Substitutions in a minibinder against a Rokubacteria methyltransferase small domain-containing protein

The target was a methyltransferase small domain-containing protein from unclassified Candidatus Rokubacteria.

Target sequence, possibly a single domain: MDDALKLQIDEWQGTIAHSIEQHPVPYLVKVRGLDYVMFPETFNPNYAKASLILLDNLGVRPGDTVLDPFTGSGADAIFAVLAGAARAVAIDKFTMPVLCAKYNAHRLGLGDRIDVRQGDALAALQPDEQFDLVVANPPFRPMNPESTVQAMMRDSAHATLRNFFAGVGRHLKPDGRMRIVFSNAGNLEYFHHLAGECGFASSTVAQTRFASDVIMEVYELTRTSRPTSPPAPAVVDVETDRLAQR

Starting binder sequence: MKKKERRKEFLDFLDEIIKFSEETGDEEQYEEFYKKIKKAIKKVSKELFDKFFDEFYKTAKEFKKEIKK

All structures and outcomes described here were computed, so they reflect predictions and not measured affinities.

The first mutant, Phe33Ile+Phe52Asp, was predicted to weaken binding greatly relative to the starting design. Phe33, in the binder's second helix, had rested against target Phe39, Met96 and Leu99, and Phe52, in its third, against target Pro24 and Val25. The mutant could not be placed confidently. A carboxylate beside nonpolar residues may have been costly, but neither substitution was tested alone.

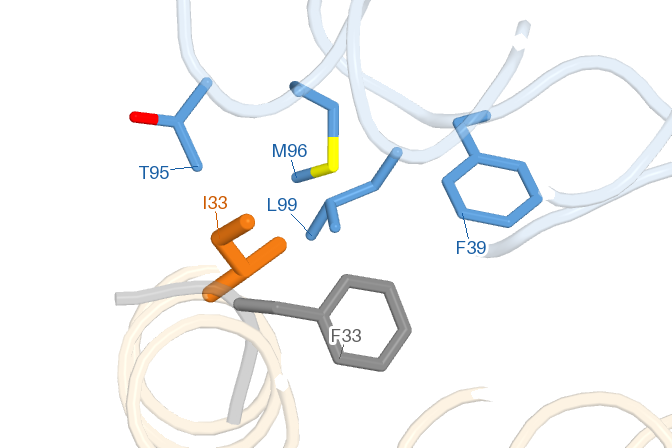
Phe33Ile is shown with the old side chain gray, the new one orange, and target Phe39, Thr95, Met96 and Leu99 blue. Dashes in these pictures mark polar contacts in a single prediction; the text goes by what most predictions agree on, which may be fewer bonds.

With Phe33Tyr+Glu66Lys, predicted affinity fell. Tyrosine added a hydroxyl to a ring in hydrophobic surroundings, while lysine reversed a third-helix charge that had sat near the like-charged target Asp35. No reliable pose emerged to show which mattered.

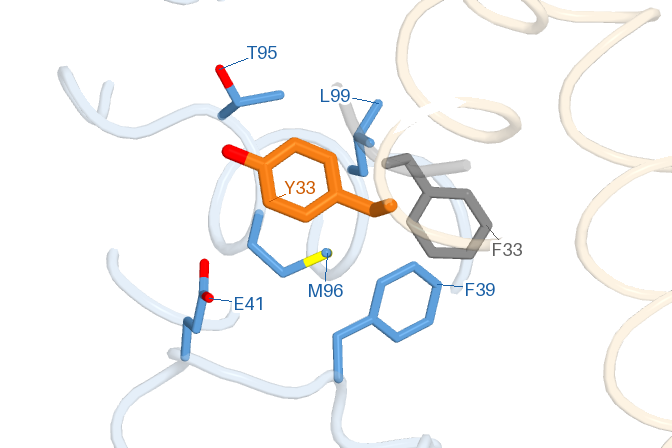
Phe33Tyr is shown with target Phe39, Glu41, Thr95, Met96 and Leu99.

Glu66Lys alone left predicted binding about the same, and the starting design remained the incumbent, or best so far. The lysine formed a salt bridge with target Asp35 but approached target Lys30, perhaps trading one repulsion for another. This pointed to Tyr33 as the likelier liability in the previous pair.

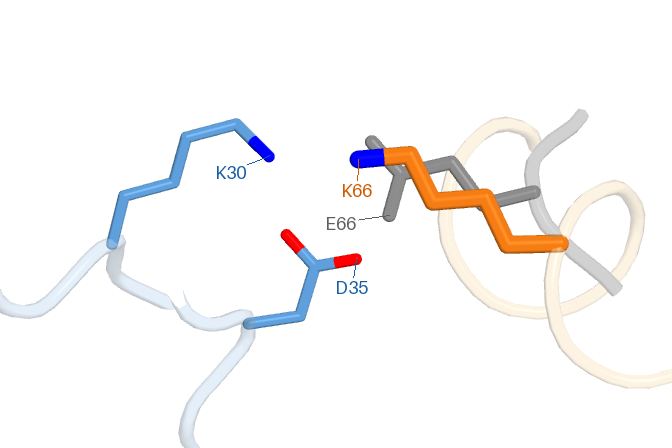
Glu66Lys is shown with target Lys30 and Asp35.

Phe33Gln was predicted to strengthen binding and became the incumbent. Glutamine kept the contacts with target Met96 and Leu99, left Phe39 and reached Thr95. Binder Phe13, Tyr30 and Tyr34 gained contacts with target Tyr27, Thr95 and Leu99, respectively, although other contacts disappeared, including binder Glu32's hydrogen bond to target Thr95. A slimmer, flexible side chain may have let its neighbours settle against the target.

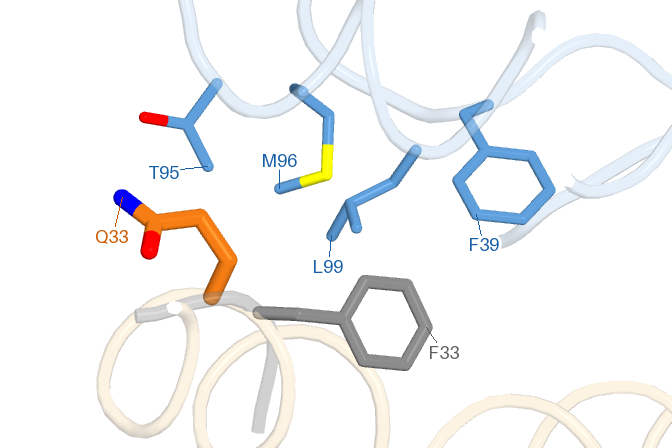
Phe33Gln is shown with target Phe39, Thr95, Met96 and Leu99.

With Asp26Leu+Thr59Ile, predicted affinity rose, and both substitutions were carried forward. In a binder loop, Asp26 had formed a salt bridge with target Lys102, whereas leucine nestled among target Leu99, Lys102, Tyr103 and His106. Ile59, in the third helix, touched target Leu28 and Val29, as threonine had. Broader nonpolar packing plausibly outweighed the lost charge pair, though neither substitution could be credited separately.

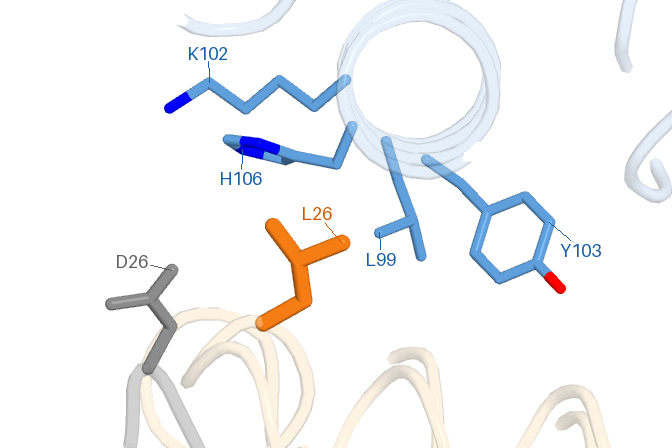
Asp26Leu is shown with target Leu99, Lys102, Tyr103 and His106, the old binder overlaid on the new pose.

Phe56Leu was expected to be a much weaker binder than this incumbent. The third-helix ring had only grazed target Leu28, so its contacts did not explain why the mutant lacked a dependable pose. It may have supported the binder's own fold.

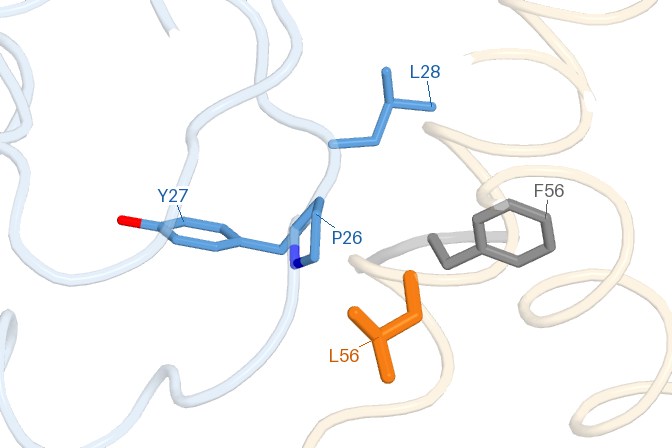
Phe56Leu is overlaid on the earlier pose beside target Pro26, Tyr27 and Leu28.

For Phe13Gln, predicted binding was far weaker. Phe13, in the binder's first helix, had lain against target Tyr27, Leu28 and Val37, and the mutant's placement was uncertain. The exchange that had helped at position 33 probably removed needed hydrophobic packing here.

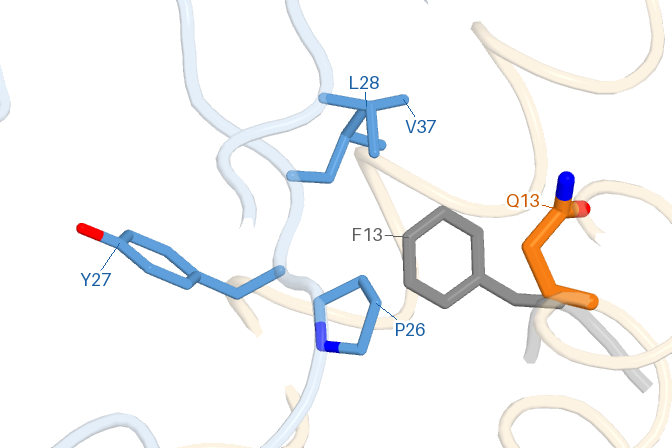
Phe13Gln is overlaid on the earlier pose beside target Pro26, Tyr27, Leu28 and Val37.

Phe20Met sharply lowered predicted affinity. Farther along the first helix, Phe20 had met target Tyr103, His106 and Arg107. Methionine gave no trustworthy complex despite also being hydrophobic, suggesting that these flat target groups favored a rigid ring.

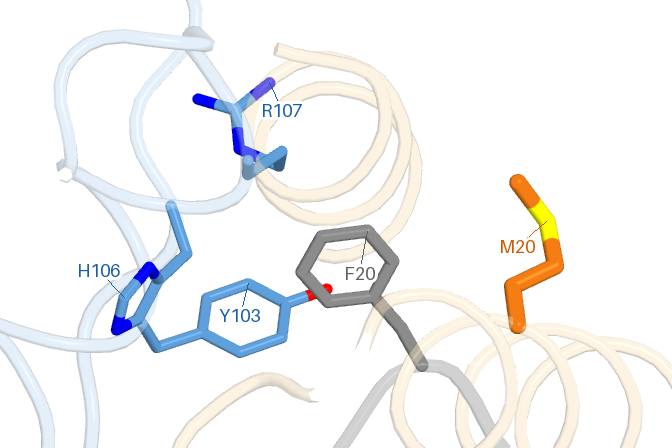
Phe20Met is overlaid on the earlier pose beside target Tyr103, His106 and Arg107.

Leu14Arg was predicted to weaken binding severely. In the incumbent, this first-helix leucine touched target Val25 and Pro26, neither of which offered a countercharge for arginine. That mismatch could explain why no convincing pose was found.

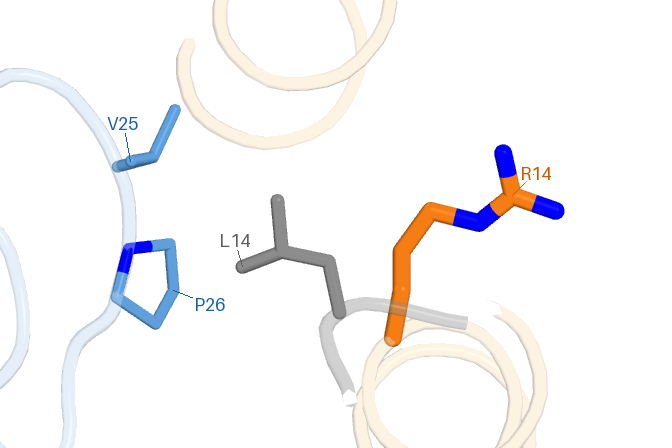
Leu14Arg is shown with target Val25 and Pro26.

Predicted affinity fell steeply with Leu26Asp+Lys42Glu. The first substitution removed the leucine lying among target Leu99, Lys102, Tyr103 and His106, and the second reversed a second-helix charge with no consistent target partner. The complex was not modelled confidently. Because earlier designs had accommodated Asp26, lost packing may not have been the whole cause.

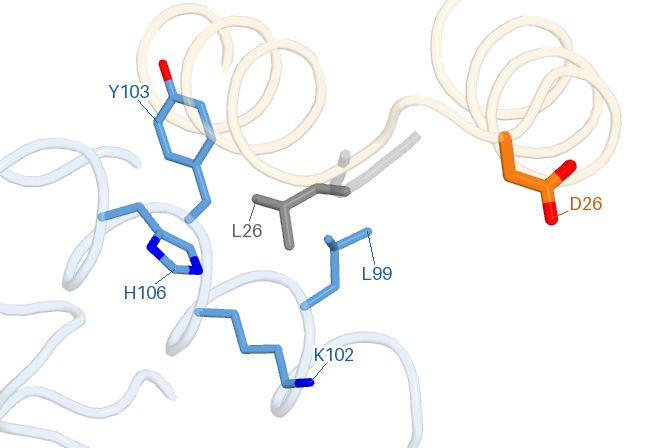
Leu26Asp is overlaid on the earlier pose beside target Leu99, Lys102, Tyr103 and His106.

Phe13Asp+Glu66Val made predicted binding much weaker. Binder Glu66 by then had no persistent target contact, whereas Phe13 covered target Tyr27, Leu28 and Val37. Replacing that ring with a charge was the likelier problem, in keeping with Phe13Gln, but there was no reliable pose to inspect.

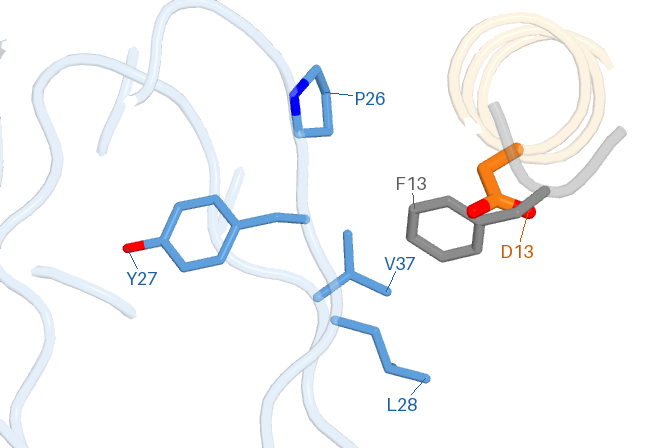
Phe13Asp is shown with target Pro26, Tyr27, Leu28 and Val37.

Phe20Leu+Gln33Arg was expected to be a far weaker binder. It removed the ring facing target Tyr103, His106 and Arg107 and put a long, charged side chain where glutamine had met target Thr95 and Met96. Either change could have accounted for the uncertain placement that followed.

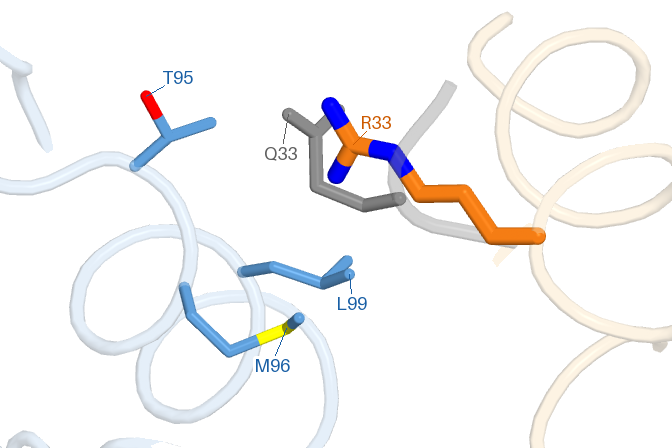
Gln33Arg is overlaid on the earlier pose beside target Thr95, Met96 and Leu99.

With Phe13Trp+Lys36Leu, predicted affinity dropped greatly. Tryptophan may have been too bulky for the site at target Tyr27, Leu28 and Val37, while leucine could not keep the salt bridge from second-helix Lys36 to target Glu41. The pose was unresolved, and the two effects could not be separated.

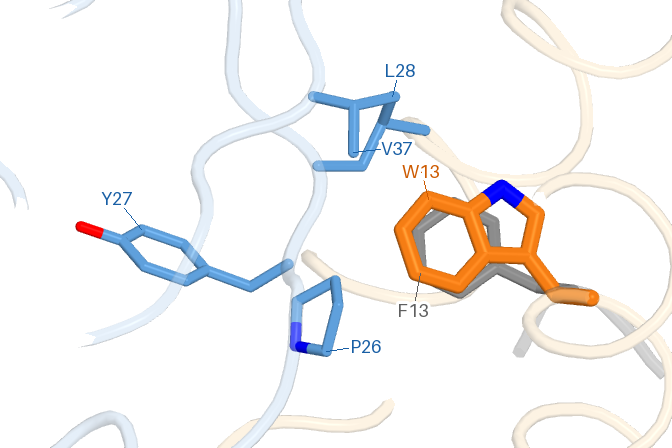
Phe13Trp is overlaid on the earlier pose beside target Pro26, Tyr27, Leu28 and Val37.

Val44Gly was predicted to weaken binding markedly. This binder loop valine had touched target Val25, and without it no clear binding arrangement emerged. Glycine removed the side chain and may also have loosened the loop.

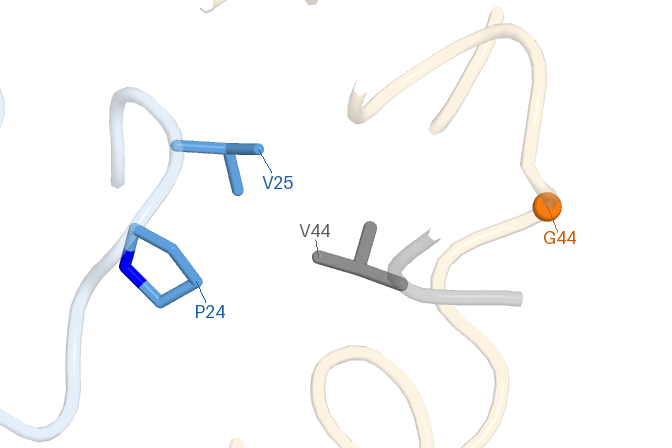
Val44Gly is overlaid on the earlier pose beside target Pro24 and Val25.

For Phe52Leu+Glu66Thr, predicted binding was stronger, and this mutant became the incumbent. Binder Phe52 had by then only brushed target Gln22, while leucine settled against target His23, and binder Gln33 regained contact with target Leu99. Position 66 had no regular target partner before or after. A better fit at position 52 was plausible, but the pairing left the credit open.

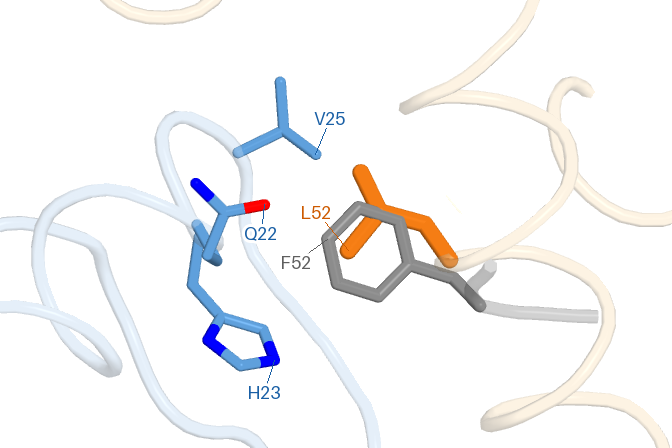
Phe52Leu is shown with target Gln22, His23 and Val25.

Thr66Lys caused a large fall in predicted affinity. Neither side chain engaged the target consistently, so direct contacts offered no explanation. Elsewhere, binder Phe10 and Leu14 lost target Val25, and binder Phe20 exchanged target Arg107 for Lys102, among other shifts. Lysine had been harmless here in the starting design, so its effect apparently depended on context, including the residue it replaced.

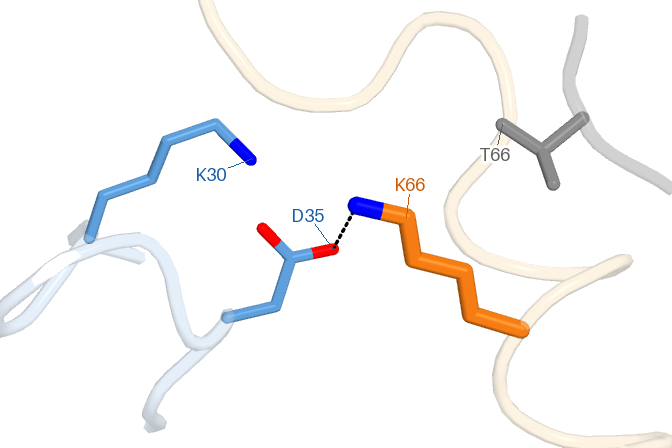
Thr66Lys is shown with target Lys30 and Asp35, the old binder overlaid on the new pose.

Glu31Lys was expected to be a much weaker binder. This second-helix position made no lasting target contact in either form, yet binder Ile17 lost target Val37, binder Leu26 lost target Leu99, and binder Tyr30 lost its hydrogen bond to target Lys102. The charge reversal may have disturbed the neighbouring loop.

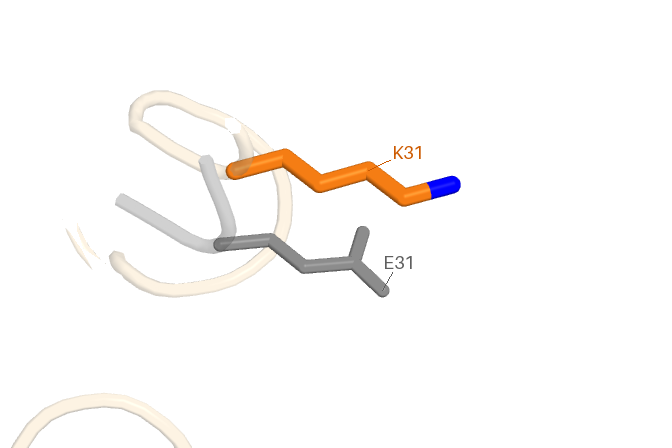
Glu31Lys is shown with no target residue near enough to draw.

The best design overall carried Asp26Leu+Phe33Gln+Phe52Leu+Thr59Ile+Glu66Thr. Its interface was modelled confidently, and its predicted binding was far stronger than that of the starting design.

Final binder sequence: MKKKERRKEFLDFLDEIIKFSEETGLEEQYEEQYKKIKKAIKKVSKELFDKLFDEFYKIAKEFKKTIKK

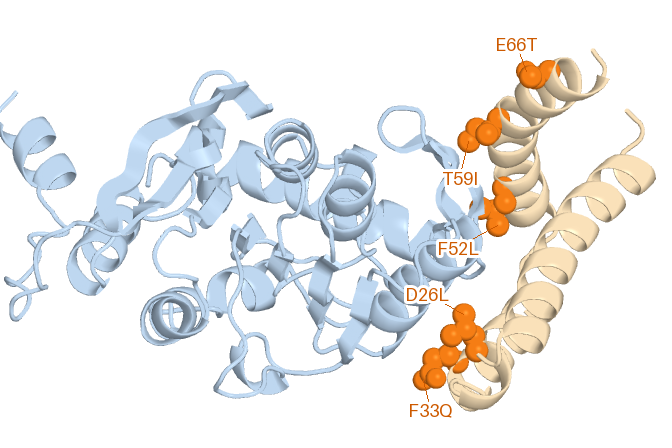
The final complex is shown with the target pale blue, the binder pale orange, and the side chains that differ from the start as orange spheres.

The predictions favored broad hydrophobic coverage of two target regions. On the loop and strands spanning target His23 to Pro40, this came from binder Phe10, Phe13, Leu14, Ile17, Ile37, Leu52, Phe56 and Ile59. Along the helical surface from target Thr95 to Arg107, they favored binder Phe20's aromatic ring, a nonpolar Leu26 and a slim, neutral Gln33, supported by Tyr30 and Tyr34. Binder Lys36 paired with target Glu41, and binder Tyr30 and Glu55 hydrogen-bonded to target Lys102 and His23, respectively.

Within the binder, the predictions disfavored polar or charged replacements at positions 13 and 14, loss of the rings at 20 and 56, glycine at 44 and probably tyrosine at 33. In the final design they also disfavored lysine at 31 or 66, so a position without a direct target contact was not necessarily free to change.